# Side-chain swaps in a minibinder against L-rhamnose mutarotase

The binder covers a helical stretch of L-rhamnose mutarotase, where glutamates and arginines mingle with small alanines, along with neighboring loops and a largely hydrophobic pocket.

Target sequence: MQRVCFLLKVRRDRIAEYRERHAAVWPEMCEALSATGWHNYSLFLRDDGLLVGYLETEDFAAARSGMEATEVNARWQAEMGPLFESLDGDRPDEAMKPLTEVFHLA

The binder has 77 residues, forming three helices and a short C-terminal tail.

Starting binder: SNIEGMDPEQLERMLEYAKELFRYLQERGMPDEEEEEEMKRLIAELERILERKEDEEEARRILRELMSAMSKFFVFV

In silico complex, binder last:
Amino acid sequence: MQRVCFLLKVRRDRIAEYRERHAAVWPEMCEALSATGWHNYSLFLRDDGLLVGYLETEDFAAARSGMEATEVNARWQAEMGPLFESLDGDRPDEAMKPLTEVFHLA
Amino acid sequence: SNIEGMDPEQLERMLEYAKELFRYLQERGMPDEEEEEEMKRLIAELERILERKEDEEEARRILRELMSAMSKFFVFV
């Protein structure tokens, strides 16, 4: 089981919309995430737009690949993409780049 | 459903979603020149196959490659 943590940035002027969209995430989206191996998936939002994602999975590359193949994800991405901005002001190499785990307590 | 099970109508909808997302990525300058050209190539090829009602299996393969190329920027978030 891998633990995955990543950072994204929600535009400050779109934070309210981001919250509203996540108050009622589509059941089809939740089903797709579960079926493709995303477990204990949590999104935490700081009030300046910093977004922290955490999940547990058997294989993150496979979990991402599974979601990439679904219509529900494509639909969600088309709607949600505009809410995000670059984290550091430069073009990012990868949006969901996993952070290095430096400590774990079971 | 996933790409493997999509009929032509579903494939066309996926193409439209992909084009919308690509436009957004372009406007924000997120893909580099090589990534942008690859996405354009995949979109054009997929459009051609679907418009001509050609090999559905090839269309699914191209769509998988396109979604994979774009998803490095986003998944469910």
């Amino acid at each position: 089981m891998q633990r995955v943590c990543f950072l994204l940035k929600v535009r400050r002027d779109r934070i309210a919309e981001y919250r509203e969209r996540h108050a009622a995430v589509w059941p089809e989206m939740c089903e797709a995430l579960s079926a493709t191996g995303w477990h204990n998936y949590s999104l935490f939002l700081r009030d300046d737009g910093l977004l922290v994602g955490y999940l547990e999975t058997e294989d993150f590359a496979a979990a991402r690949s599974g979601m990439e193949a679904t219509e529900v994800n494509a639909r969600w991405q088309a709607e949600m993409g505009p809410l995000f901005e670059s984290l550091d002001g430069d073009r990012p190499d990868e949006a969901m780049k996993p952070l290095t785990e430096v400590f774990h307590l079971a | 459903s996933n790409i493997e099970g999509m009929d032509p109508e579903q494939l066309e909808r996926m193409l439209e979603y992909a084009k919308e997302l690509f436009r957004y990525l372009q406007e924000r300058g997120m893909p580099d020149e090589e990534e942008e050209e690859e996405m354009k190539r995949l979109i054009a090829e997929l459009e051609r196959i679907l418009e001509r009602k050609e090999d559905e299996e090839e269309a699914r393969r191209i769509l998988r490659e396109l979604m994979s190329a774009m998803s490095k920027f986003f998944v469910f978030v």

All structures and changes in binding described here are computed, and none has been checked by experiment. Each variant is made from, and compared with, the parent, meaning the best design so far.

## Leu21→Tyr

Leu21, in the binder's first helix, rests against the target's Gln77. Taken on its own, Leu21→Tyr appears to favor binding in the model. Tyrosine keeps that contact and adds the target's Ala78, so its broader ring probably covers this helix better. Elsewhere, some packing is gained while binder Ser1 and Ser71 lose backbone hydrogen bonds. This variant becomes the parent.

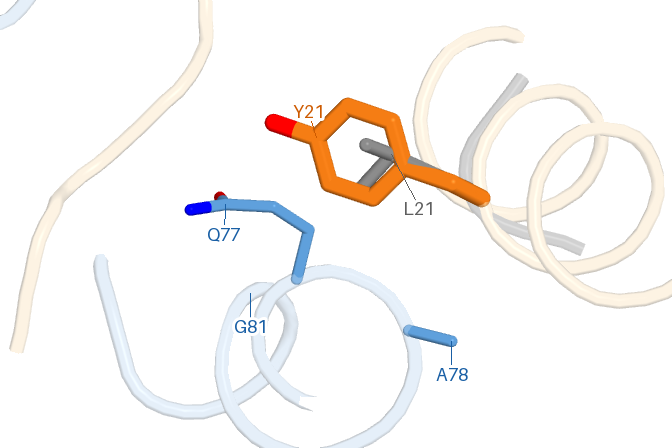
Leu21→Tyr, with the old side chain in gray, the new one in orange, and target Gln77, Ala78 and Gly81 in blue. These views use one predicted model apiece and draw its polar contacts as dashes; the text counts only contacts that most of the models share.

## Tyr17→Arg + Glu35→Leu + Phe74→Met

The binder's Tyr17 (first helix) lies on target Glu71, Ala74 and Arg75, its Glu35 (second helix) forms a salt bridge with Arg91, and its Phe74 (tail) touches Glu68 and Gln77. With all three swapped, predicted binding worsens, and the parent stays.

The binder shifts position. Arg17 meets only target Glu79, Leu35 has no lasting partner, and Met74 moves to target Leu8, Phe84 and Ala95. Losing aromatic packing and a salt bridge may contribute, but no single swap can be blamed.

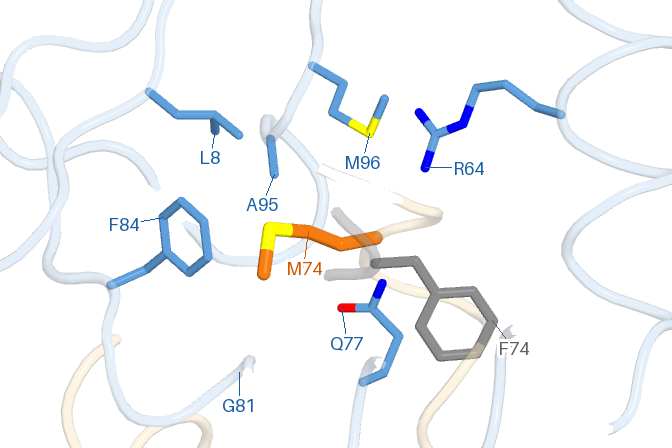
Phe74→Met, with target residues including Leu8, Gln77, Phe84 and Ala95.

## Val77→Leu

Val77 ends the binder's tail, in a pocket formed by target Met29, Leu33, Tyr41, Leu43 and Trp76. The modeled complex suggests that Val77→Leu greatly tightens binding. Leucine keeps these partners, reaches target Val25, and makes backbone hydrogen bonds to target Tyr18 and His22. The longer side chain likely fills the pocket while positioning the backbone for those bonds. Leu77 is carried forward.

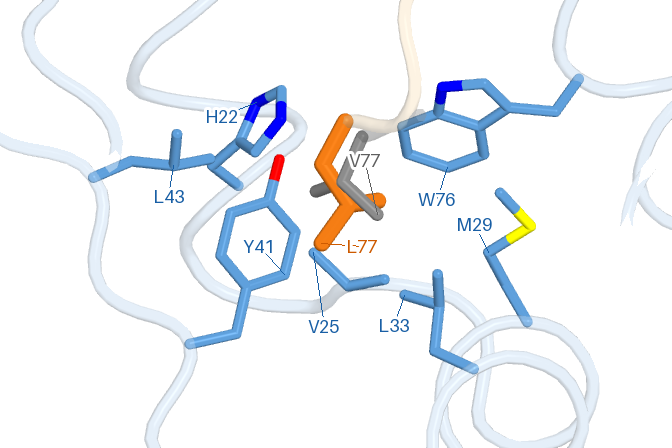
Val77→Leu among target His22, Val25, Met29, Leu33, Tyr41, Leu43 and Trp76.

## Glu9→Asp

Glu9, in the binder's first helix, has no lasting contact with the target. The modeled complex bearing Glu9→Asp is likely no different in strength from the parent's. Aspartate keeps the charge and also stays clear of the target, so the swap probably goes unfelt. It is not kept.

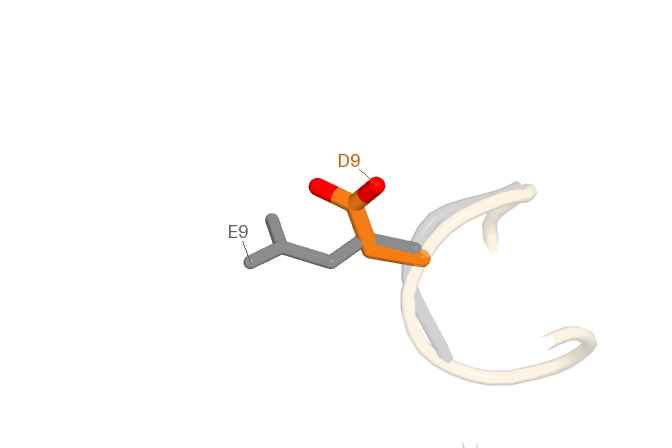
Glu9→Asp, with no target residue near enough to show.

## Asp32→Ser

Asp32 sits in a binder loop without a steady target partner. With Asp32→Ser, binding is expected to stay level with the parent's. Serine finds no partner either, suggesting that this charge matters little to the interface. Asp32 stays.

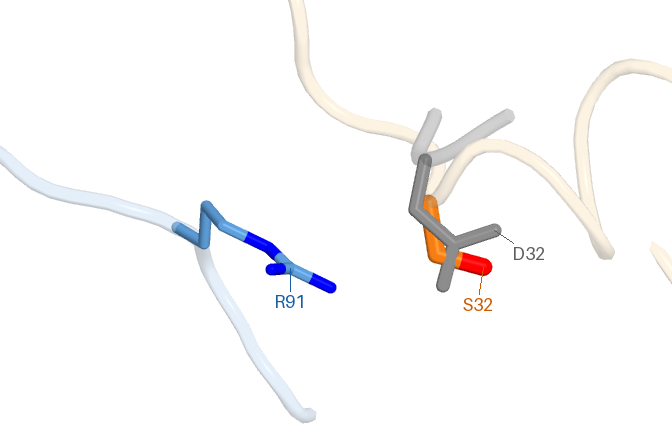
Asp32→Ser near target Arg91.

## Glu20→Asp

Glu20, in the binder's first helix, leans on target Ala78. By itself, Glu20→Asp appears binding-neutral in the model. The shorter aspartate only grazes Ala78, so that contact seems to contribute little. The parent is unchanged.

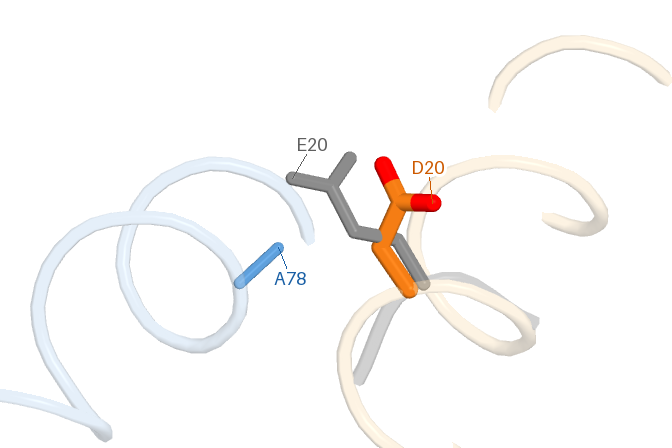
Glu20→Asp beside target Ala78.

## Tyr17→Trp

In this parent, binder Tyr17 lies against target Ala74 and Arg75. When it becomes tryptophan, predicted binding worsens sharply. Trp17 keeps both partners and adds target Glu71, so the contacts do not explain the drop. The larger ring may fit awkwardly between the helices. Tyr17 stays.

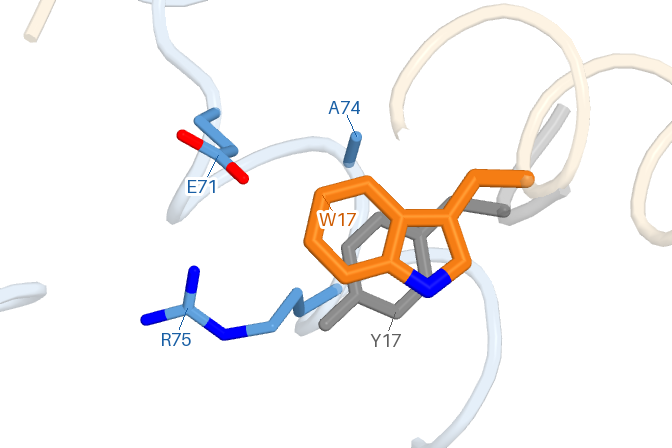
Tyr17→Trp against target Glu71, Ala74 and Arg75.

## Ser1→Gln + Ile62→Leu + Leu77→Val

The binder's N-terminal Ser1 brushes target Ala69, its Ile62 (third helix) has no regular target contact, and its Leu77 occupies the pocket. The model suggests that these swaps together greatly loosen binding, and none is kept.

Gln1 gains a backbone hydrogen bond with target Glu71, and Leu62 remains off the interface. Val77 holds only target Leu43, without the bonds to Tyr18 and His22. Valine is the likeliest cause, since the opposite swap alone gave a large predicted gain.

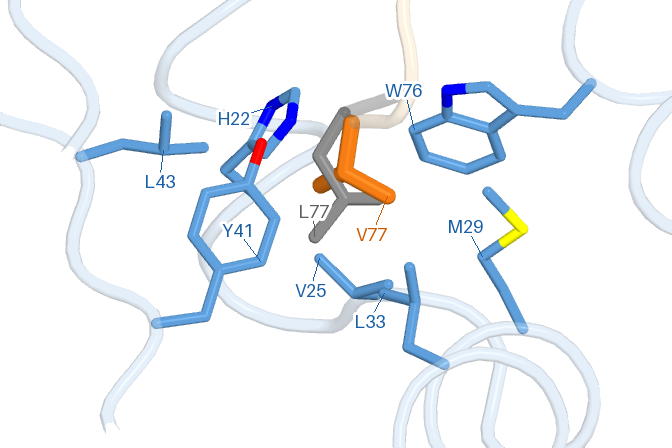
Leu77→Val, with target residues including His22, Met29, Leu43 and Trp76.

## Met6→Arg

Met6, in the binder's opening loop, touches target Glu71. The complex bearing Met6→Arg is predicted to be about as tight as the parent's. Despite its opposite charge, arginine does not settle on Glu71. Binder Gln10 and Arg13 gain contacts there, perhaps compensating. Met6 is retained.

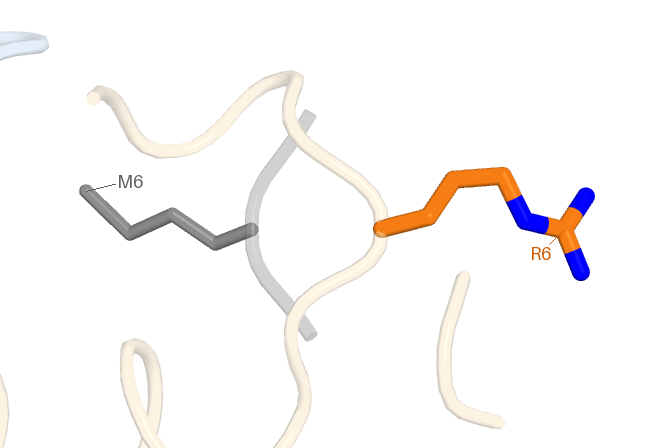
Met6→Arg, with the old binder overlaid on the new pose and no target residue close enough to draw.

## Leu77→Ile

Binder Leu77 spans the target pocket, touching Val25, Met29, Leu33, Tyr41, Leu43 and Trp76. With Leu77→Ile, binding is expected to decrease. Isoleucine preserves the backbone hydrogen bonds and presses on target His22, but loses Met29 and Leu43. The two isomers are equal in size, so shape probably matters: like valine, isoleucine branches next to the backbone, whereas leucine branches farther out. Leu77 stays.

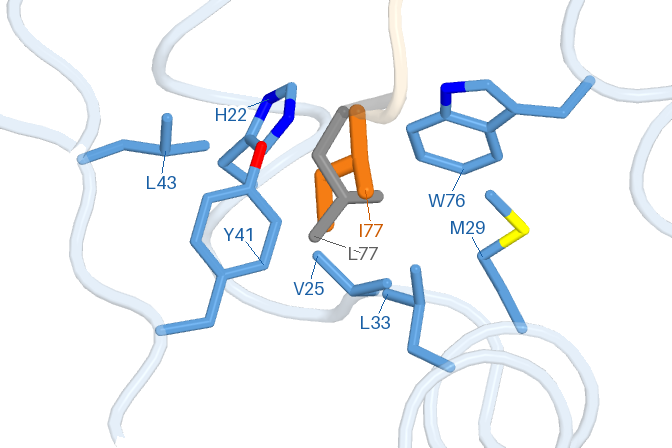
Leu77→Ile, with target residues including His22, Met29 and Leu43.

## Ser68→Asn

Ser68, in the binder's third helix, just reaches target Glu68. Taken alone, Ser68→Asn appears neutral for predicted binding. Asparagine's contact is equally faint, suggesting a peripheral position. The swap is dropped.

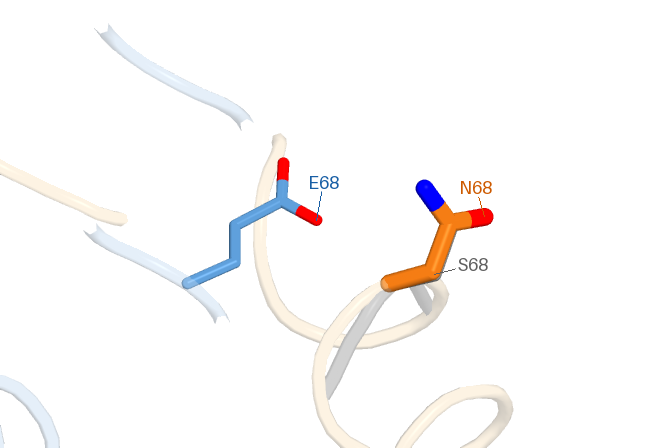
Ser68→Asn near target Glu68.

## Tyr21→Phe

Binder Tyr21 covers target Gln77 and Ala78. When Tyr21→Phe removes its hydroxyl, predicted binding holds. Phenylalanine keeps only Gln77, while binder Lys72 gains a hydrogen bond to the backbone of target Asp93. The ring therefore seems more important than the hydroxyl. The parent keeps tyrosine.

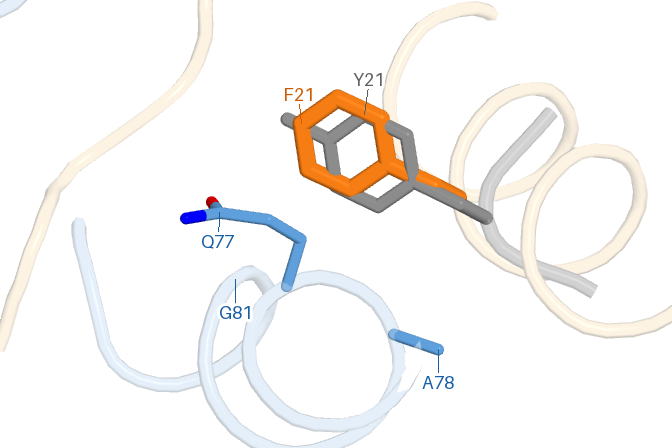
Tyr21→Phe beside target Gln77, Ala78 and Gly81.

## Pro31→Leu + Lys72→Pro + Phe76→Tyr

Pro31, in a binder loop, has no steady target partner. Lys72, in the third helix, touches target Asp93 and shares a backbone hydrogen bond with Ala95. Phe76, in the tail, nestles among target Trp38, Arg64, Met67, Asn73 and Met96, with a backbone bond to Tyr41. The modeled complex suggests that the combined swaps tighten binding.

Leu31 stays off the target, Tyr76 keeps phenylalanine's partners, and Pro72 makes its backbone bond with Asp93 instead. Proline may stiffen the approach to the tail, though the swaps' effects cannot be separated. All three pass into the new parent.

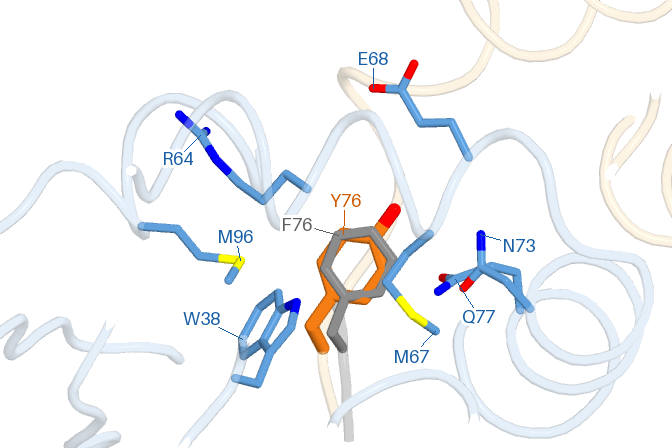
Phe76→Tyr, with target residues including Trp38, Arg64, Met67, Asn73 and Met96.

## Met14→Tyr

Met14, in the binder's first helix, lies along target Ala69, Thr70, Glu71 and Ala74. The complex bearing Met14→Tyr is predicted to be far looser than the parent's. Tyrosine hydrogen-bonds to the backbone of target Glu68 but loses Ala69, and binder Tyr17 and Met67 also lose packing. A rigid ring probably follows this surface less well than flexible methionine. Met14 stays.

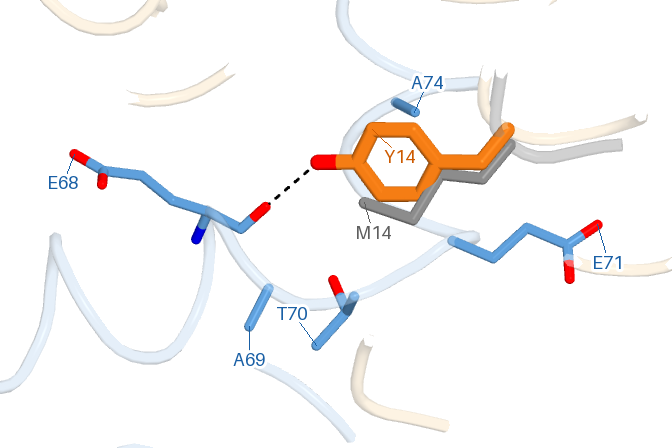
Met14→Tyr against target Glu68, Ala69, Thr70, Glu71 and Ala74.

## Phe73→His

Phe73, ending the binder's third helix, rests on target Arg91. With Phe73→His, binding is expected to stay level. Histidine only skims target Gln77 and Ala95, and gains and losses elsewhere may cancel out. The parent stands.

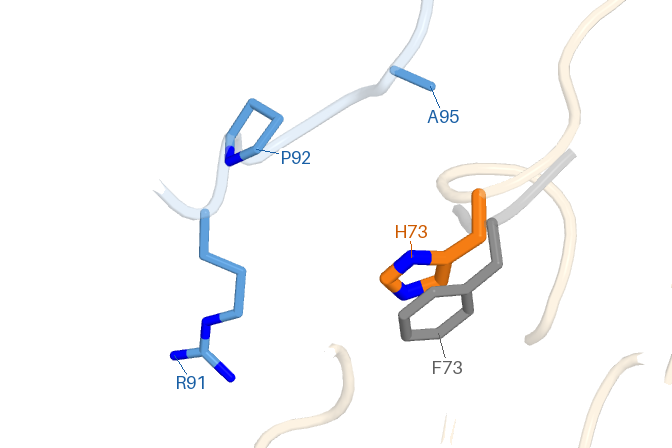
Phe73→His near target Arg91, Pro92 and Ala95.

## Glu20→Tyr

Binder Glu20 still contacts target Ala78. On its own, Glu20→Tyr appears to leave modeled binding unchanged. Tyrosine touches the same alanine, as binder Tyr17 now does too. With aspartate also neutral, this position seems tolerant of changes in size and charge. Glu20 remains.

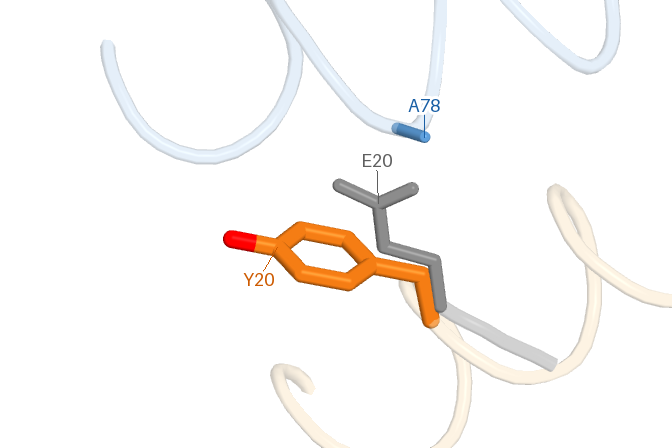
Glu20→Tyr beside target Ala78.

## Ser71→Lys

Ser71, in the binder's third helix, touches and hydrogen-bonds to target Glu68. With lysine here, predicted binding becomes much weaker. Lys71 forms a salt bridge with Glu68 and a hydrogen bond to target Ser65, but binder Arg13, Met14 and Tyr17 lose some packing. The long side chain may nudge the binder aside, costing more than the charge pair returns. Ser71 stays.

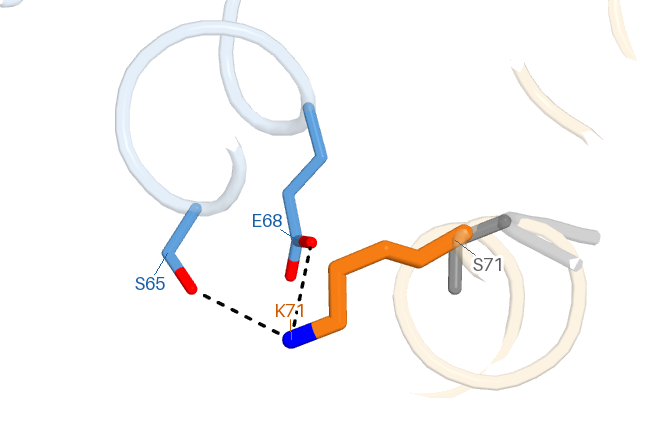
Ser71→Lys beside target Ser65 and Glu68.

## The resulting design

The best design carries Leu21→Tyr + Pro31→Leu + Lys72→Pro + Phe76→Tyr + Val77→Leu. It is predicted to bind far better than the starting binder, and its interface is modeled with confidence.

Final binder: SNIEGMDPEQLERMLEYAKEYFRYLQERGMLDEEEEEEMKRLIAELERILERKEDEEEARRILRELMSAMSPFFVYL

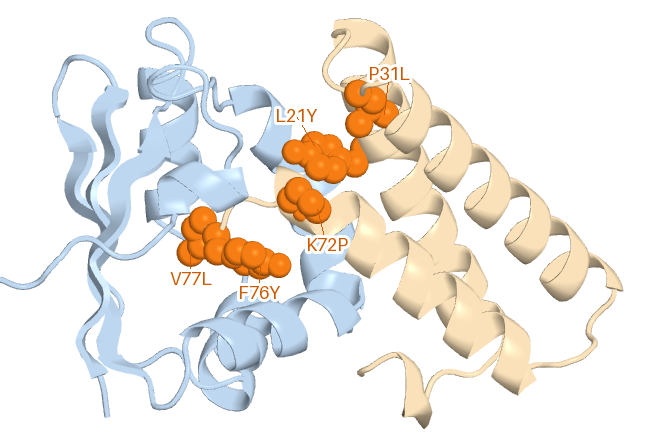
The final complex, with the target in pale blue, the binder in pale orange, and changed side chains as orange spheres.

## What this target wants from a binder

The predictions favor a tail anchored by leucine at binder position 77, filling the hydrophobic pocket with its backbone bonded to target Tyr18 and His22. An aromatic residue at 76 packs broadly beside it, although Tyr76, Pro72 and Leu31 are supported only as a group.

Along the binder's first helix, they favor flexible methionine at 14, tyrosine at 17, and tyrosine or phenylalanine at 21. At 71, small, hydrogen-bonding serine suits target Glu68. The swaps tried at binder positions 6, 9, 20, 32, 68 and 73 make little predicted difference.

The models argue against valine or isoleucine at 77, tyrosine at 14, tryptophan at 17 and lysine at 71. On this surface, a new hydrogen bond or salt bridge appears a poor trade when it disturbs existing packing.